User: The target is ubiquinone biosynthesis O-methyltransferase.

Target sequence: MENTTRKQHWENIYQTKELSEVSWYQPTPTTSLEFFKQFNIPTNAMIIDIGGGDSFLADHLLALGYSDITVLDISEAALEKAKKRLGNKAAKIKWIVADAANFNPTEQYDFWHDRAAFHFLTQEEEIKNYINTISKTVKPNGIVVIGTFSENGPKKCSGIEIKQYNETSLTNLLKDNFEKINCITVDHKTPFDTIQNFIFCSFRKK

Starting minibinder: SPALQFTINEMVEGIEHDIESPENAAKKIQEAIKNGGDIKEIIKMTEKYIEMRKRLGRVFKKLIKKIKQL

Predicted structure:
Amino acid sequence: MENTTRKQHWENIYQTKELSEVSWYQPTPTTSLEFFKQFNIPTNAMIIDIGGGDSFLADHLLALGYSDITVLDISEAALEKAKKRLGNKAAKIKWIVADAANFNPTEQYDFWHDRAAFHFLTQEEEIKNYINTISKTVKPNGIVVIGTFSENGPKKCSGIEIKQYNETSLTNLLKDNFEKINCITVDHKTPFDTIQNFIFCSFRKK
Amino acid sequence: SPALQFTINEMVEGIEHDIESPENAAKKIQEAIKNGGDIKEIIKMTEKYIEMRKRLGRVFKKLIKKIKQL
């Protein structure tokens, strides 16, 4: 019987799977991109995308003129797939291989984005570490956007458990140092035509 | 292959989450009517269930194609 860590789980997936064959495939991350427009995020803003190794968010942000993009993922293989897709443009992005629950950033950010990475942290210590990192790392007046499966969404992803959230439970995690701006629910249609309900909440650092 | 098995498992997980039984859907409609709910909203709820059932048909067809590759 094998023990699988989160890192080992994601490395195996990205080393063996085509991007268009995973449930989280999203070639145009419309919801995420709307937050950049909504908050009038300047193109020189320092942006970090947590768990963004397989995401097209970085591709779209580069095309929109954003110049200070960091992509963090626990899987080196995921980041290598994104680098290959971007080609020469990959040199414009800062790439970090790290566990978001045990990450000690050297920079501060204007915009913290997380779609479907945070909800894989199911242990209270991991969640606490992640929230503490956001609190230390996001600049005053900086924006945090977190998207997870809602209570109407799945309870697992990729064969492992996730933690679902609602507006109250996400707000309660961040209320010490952040003011909630808004929460919305959105359906993601997988490549298999199944539906995953997400909640996205946005916050501003006090 | 392990890659194919992973894909099938993800499809099954999605089906398990996405399915609402005809019995549960009927109970929701029945309760909405009993409680004097807005007729337009009850129709909308019923139409959403029809669309979910059509979508599940497509999901199962895709699942059959993957199973045939085993």

Advisor: Every structure and binding outcome here is a computed prediction, not a measurement.

User: How does the binder fare with A3->Q in helix 1 and R55->K in helix 2?

Advisor: The starting design has no reliable placement on the target, so the old contacts are unknown. The variant ranks lower. It cannot be placed either, leaving no structural explanation, and the start remains the parent.

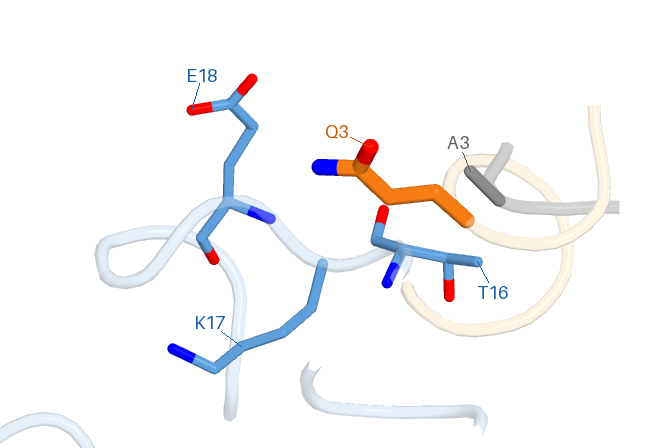
Binder change A3->Q near target T16, K17 and E18, with the old side chain gray, the new one orange and target residues blue. Here and below, any dashes link polar atoms that lie close in one sampled model; a bond that most other predictions lack is treated as absent in the text.

User: What about D18->E in helix 1 with V59->A in helix 2?

Advisor: Again the old contacts are unknown. Predicted affinity is higher, and this becomes the parent. The binder now settles into place: its E18 lies against target T194 and I195 and hydrogen-bonds to the I195 backbone, while its A59 touches target D193. Glutamate's extra reach may help, but the two changes share the credit.

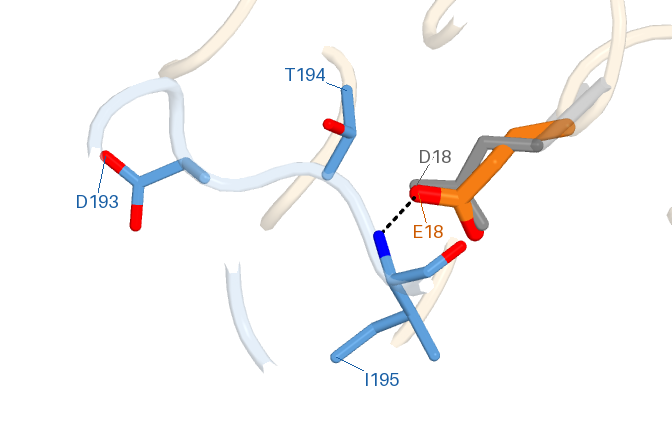
D18->E beside target D193, T194 and I195.

User: What does E10->L do in helix 1?

Advisor: Binder E10 hydrogen-bonds to target S23 and touches S158. The change is predicted to be advantageous and is kept. L10 nestles against target V22, W24 and S158. Binder E13 gains contacts with target K156, C157 and the S158 backbone, although binder A3 leaves target T16. The nonpolar valine and tryptophan probably suit leucine better than a charged group, which is costly to withdraw from water.

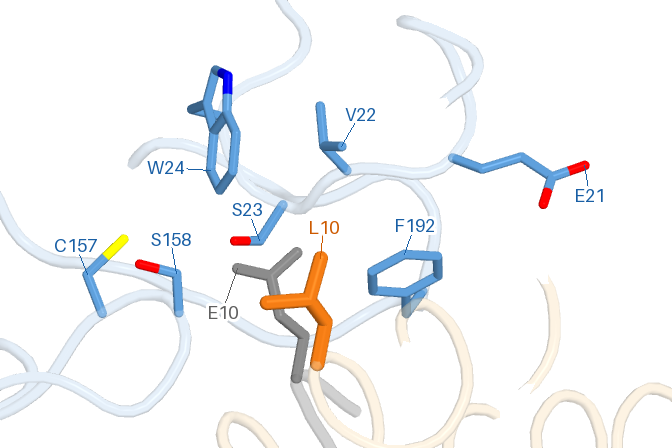
E10->L among target V22, S23, W24 and S158.

User: Suppose E18->D and A59->V restore those two original residues?

Advisor: Binder E18 touches target T194 and bonds to the I195 backbone, and binder A59 meets target D193. The reversal is predicted to bind worse, so the parent stands. D18 keeps the hydrogen bond but loses the T194 contact, plausibly because it is shorter. V59 touches target D193 and T194, while binder K62 loses D193. Either change could be responsible.

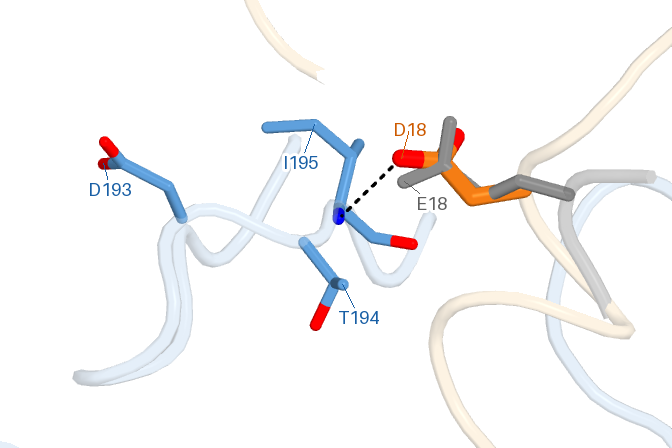
E18->D beside target D193, T194 and I195.

User: And F6->K in helix 1?

Advisor: Binder F6 rests on target I13 and K17. Lysine ranks lower and is dropped. It hydrogen-bonds to target N12 and, through its backbone, K17, but binder R55, A59 and K62 all lose target D193. New polar bonds apparently do not make up for a nonpolar side chain here.

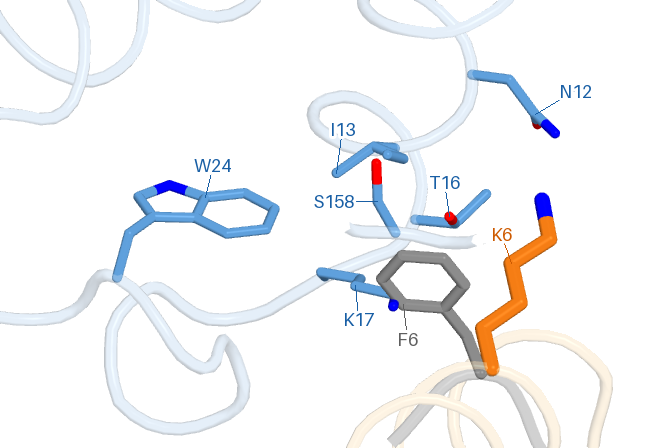
F6->K near target N12, I13 and K17.

User: What happens with E18->A?

Advisor: Binder E18 still contacts target T194 and the I195 backbone. Alanine is predicted to be damaging, so glutamate stays. A18 makes no lasting contact, and helix 2 again loses its contacts with target D193. This single change suggests that glutamate helps hold both helices against that target strand.

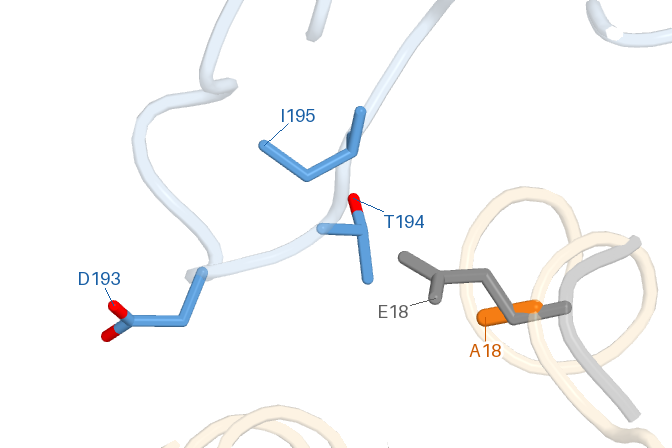
E18->A beside target D193, T194 and I195.

User: How do F6->I and G14->A, both in helix 1, fare together?

Advisor: Binder F6 lies on target I13 and K17, while binder G14 only grazes target T194. The pair is predicted to bind better and is carried forward. I6 meets target T16 and L19, and A14 sits against target T194, though some contacts with target F192 and D193 disappear. Isoleucine keeps its position nonpolar, and alanine adds a methyl group and favors helices, so either could help.

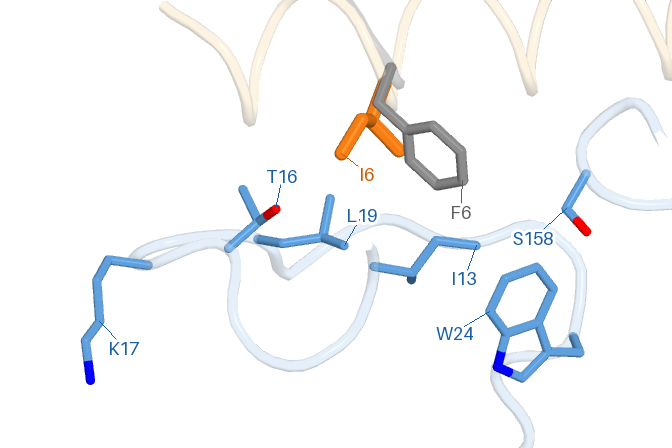
F6->I near target I13, T16, K17 and L19.

User: What about M11->F with E18->V, in the same helix?

Advisor: Binder M11 touches target F192, and binder E18 lies along target T194 and I195. Predicted affinity is far lower, and neither change is kept. No dependable binding arrangement emerges. Valine cannot make glutamate's side-chain hydrogen bonds and phenylalanine may crowd the site, but their effects are not separated.

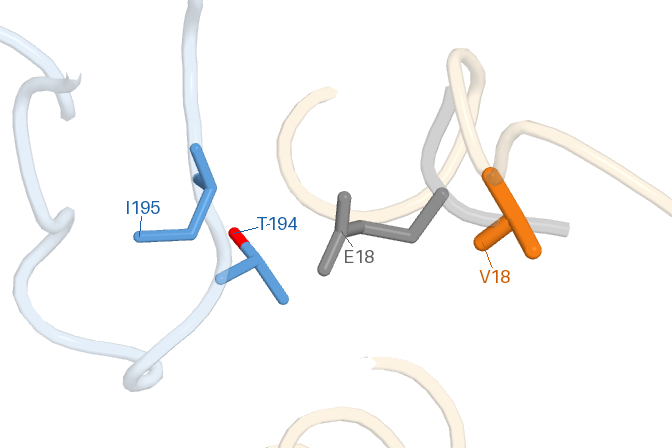
E18->V beside target T194 and I195.

User: How does H17->V in helix 1 compare with the parent?

Advisor: Binder H17 leans on G153 and P154 in a target loop. The variant ranks far lower and is discarded. Its placement becomes uncertain, perhaps because short, branched valine cannot cover the loop as a flat ring does.

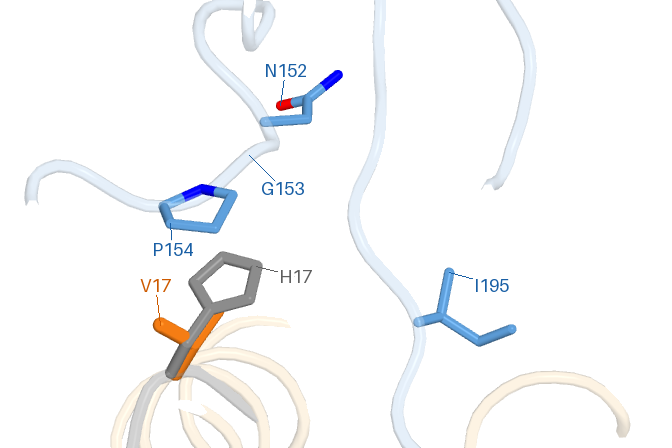
H17->V near target N152, G153 and P154.

User: And H17->N?

Advisor: This replaces the same ring on target G153 and P154. Predicted affinity is lower, though the drop is smaller than with valine, and histidine stays. N17 keeps target P154 and hydrogen-bonds to the K156 backbone, but loses G153. A flat, polar amide seems to be only a partial substitute.

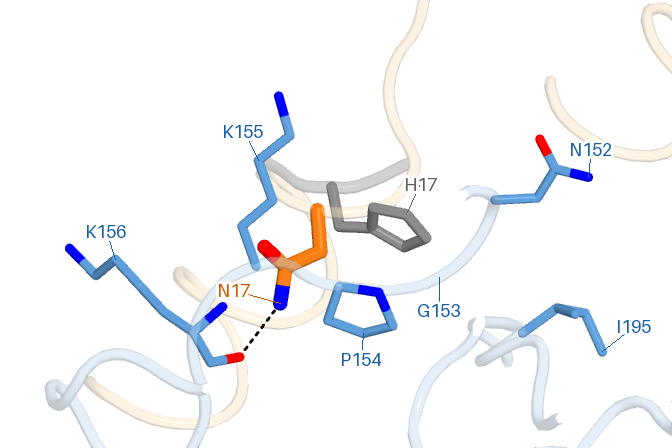
H17->N near target G153, P154 and K156.

User: What does A14->E do?

Advisor: Binder A14 touches only target T194. Glutamate is predicted to bind worse and is not adopted. It reaches target S23, F192, T194 and Q196, hydrogen-bonding to Q196. Confining a charge in that space may cost more than the added contacts return.

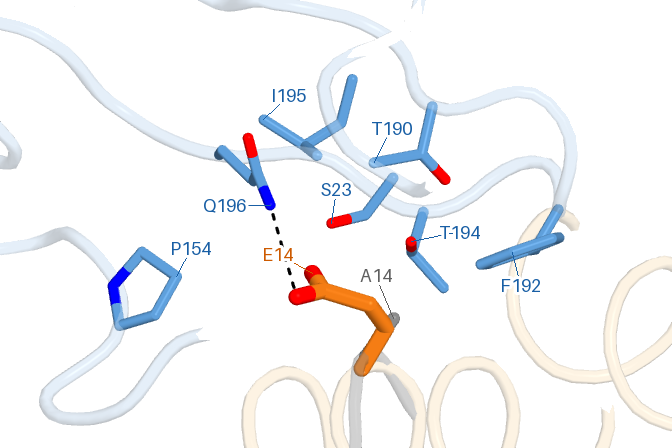
A14->E among target S23, F192, T194 and Q196.

User: What about its helix neighbor, with E13->Y?

Advisor: Binder E13 runs along target K156, C157 and S158 and hydrogen-bonds to the backbone of S158 and G159. Tyrosine is predicted to be severely damaging, so the parent is unchanged. The binder has no clear docking position. A carboxylate can accept bonds from adjacent backbone NH groups, an arrangement a bulky phenol probably cannot reproduce.

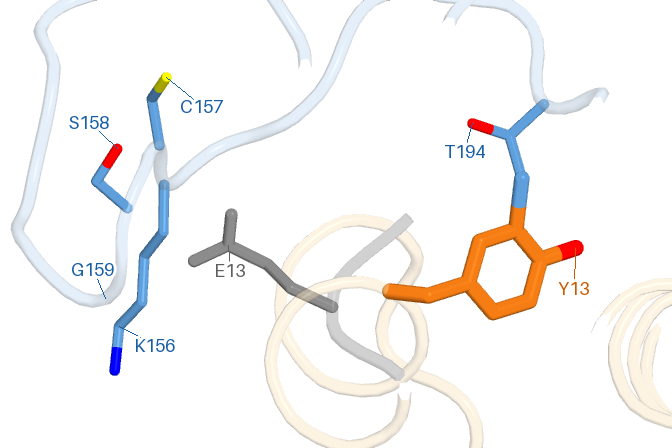
E13->Y beside target K156, C157, S158 and G159.

User: What if A14->E comes with M11->L?

Advisor: Binder M11 and A14 touch target F192 and T194, respectively. The combination ranks lower than the parent and is set aside. L11 retains target F192 and E14 hydrogen-bonds to target T194 and Q196, while binder K62 loses its salt bridge to target D193. Glutamate is the likelier cause, given its result alone, and leucine does not rescue it.

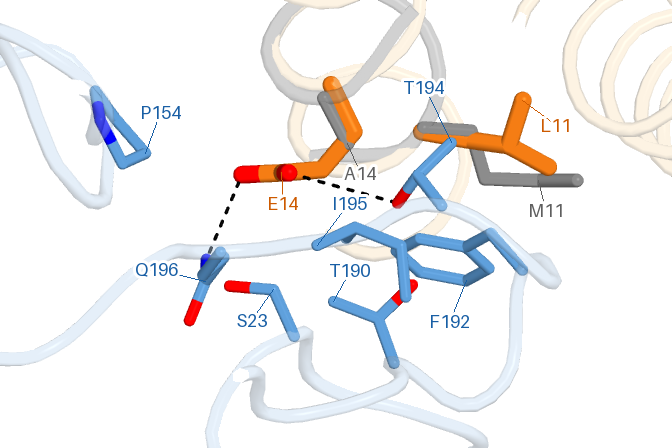
A14->E and M11->L near target S23, F192, T194 and Q196.

User: How does P22->L in helix 1 fare?

Advisor: Binder P22 has no persistent contact with the target. Predicted affinity is higher, making this the parent. L22 has none either, and contacts with target L19, I195 and D193 are lost elsewhere, so the interface does not explain the gain. Replacing proline, which lacks a backbone NH, might steady the helix.

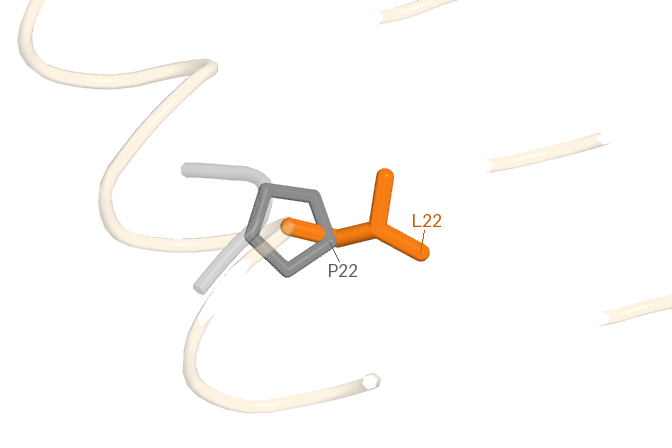
P22->L, with no target residue close enough to show.

User: And F60->L in helix 2?

Advisor: Binder F60 also lacks a stable target contact. Leucine ranks higher and is kept. L60 does not engage the target, although binder A3 regains target L19. An adjustment of the binder's own packing is possible, but the contacts give little explanation.

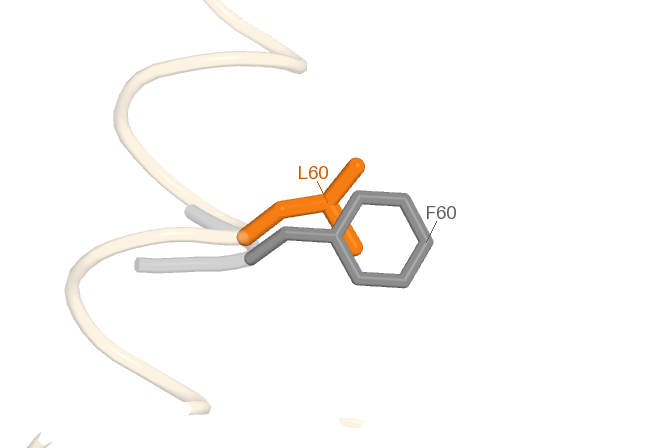
F60->L, with no target residue near enough to draw.

User: What comes of A3->F with H17->F?

Advisor: Binder A3 touches target L19, while binder H17 covers target G153 and P154 and now hydrogen-bonds to the N152 backbone. This variant is predicted to bind far worse and is dropped. F3 meets target T16 and E18 instead, and binder I6 and T7 lose target L19 and E21, respectively. F17 keeps the loop packing without the hydrogen bond. Both bulk at position 3 and lost polarity at 17 could contribute.

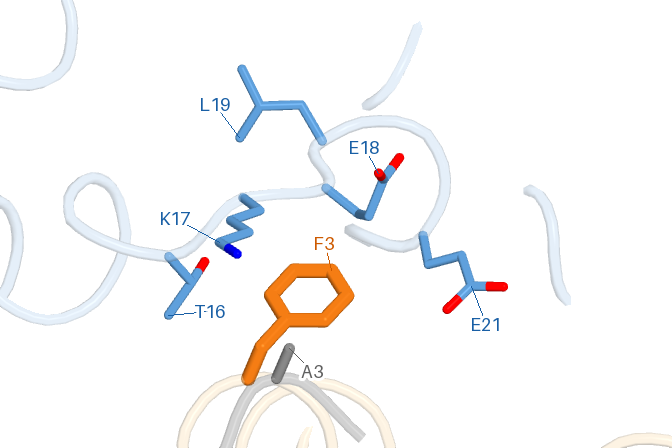
A3->F near target T16, E18, L19 and E21.

User: What does A14->R do?

Advisor: Binder A14 sets its methyl group against target T194. With arginine, predicted affinity is far lower, so alanine stays. The binder can no longer be placed reliably. Together with the glutamate result, this suggests little tolerance for long, charged side chains of either sign.

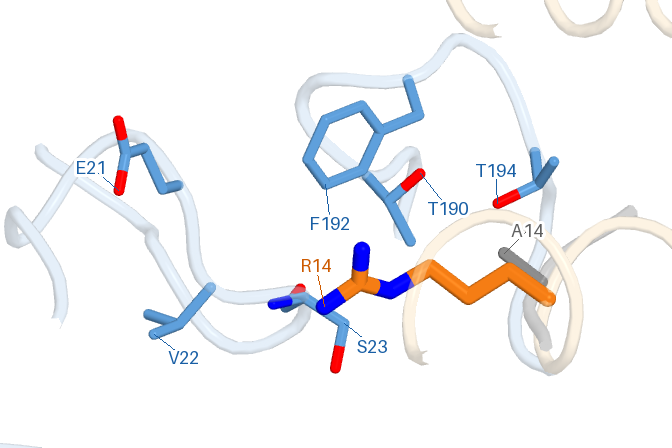
A14->R among target S23, F192 and T194.

User: Which design ranks highest overall?

Advisor: It is the parent carrying F6->I, E10->L, G14->A, D18->E, P22->L, V59->A and F60->L. It ranks far higher than the start, and its interface is predicted with confidence.

Its sequence: SPALQITINLMVEAIEHEIESLENAAKKIQEAIKNGGDIKEIIKMTEKYIEMRKRLGRALKKLIKKIKQL

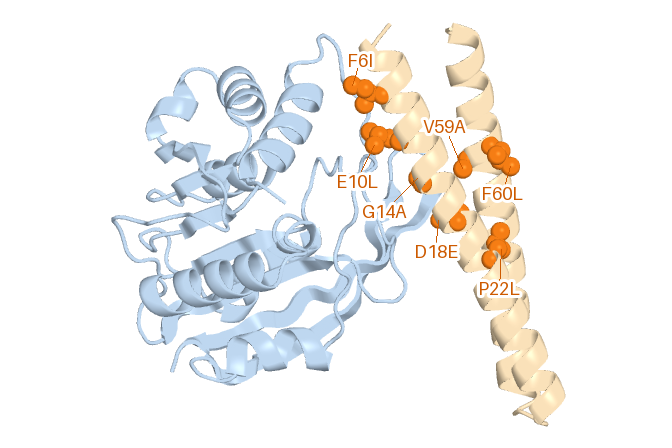
The whole final complex, with the target pale blue, the binder pale orange and side chains that differ from the start as orange spheres.

User: What does this target want from a binder?

Advisor: The predictions favor an interface carried mainly by helix 1. One stretch is nonpolar: binder L10 on target V22, W24 and F192, flanked by binder I6 on target T16 and L19 and binder M11 on target F192. Of these, only L10 is singled out by an improvement of its own. Small A14 suits the space beside target T194.

The favored polar residues bond to the target's backbone: binder E13 to S158 and G159, binder H17 to N152 while covering G153 and P154, and binder E18 to I195. Helix 2 adds salt bridges from K62 to target D193 and from K66 to target E21, though neither lysine is varied. Away from the interface, leucine is preferred at binder positions 22 and 60.

The predictions disfavor lysine at binder position 6, glutamate at 10, tyrosine at 13, long charged residues at 14, valine or asparagine at 17, and shortening E18. They appear to reward side chains whose size and polarity match the site more than they reward extra contacts.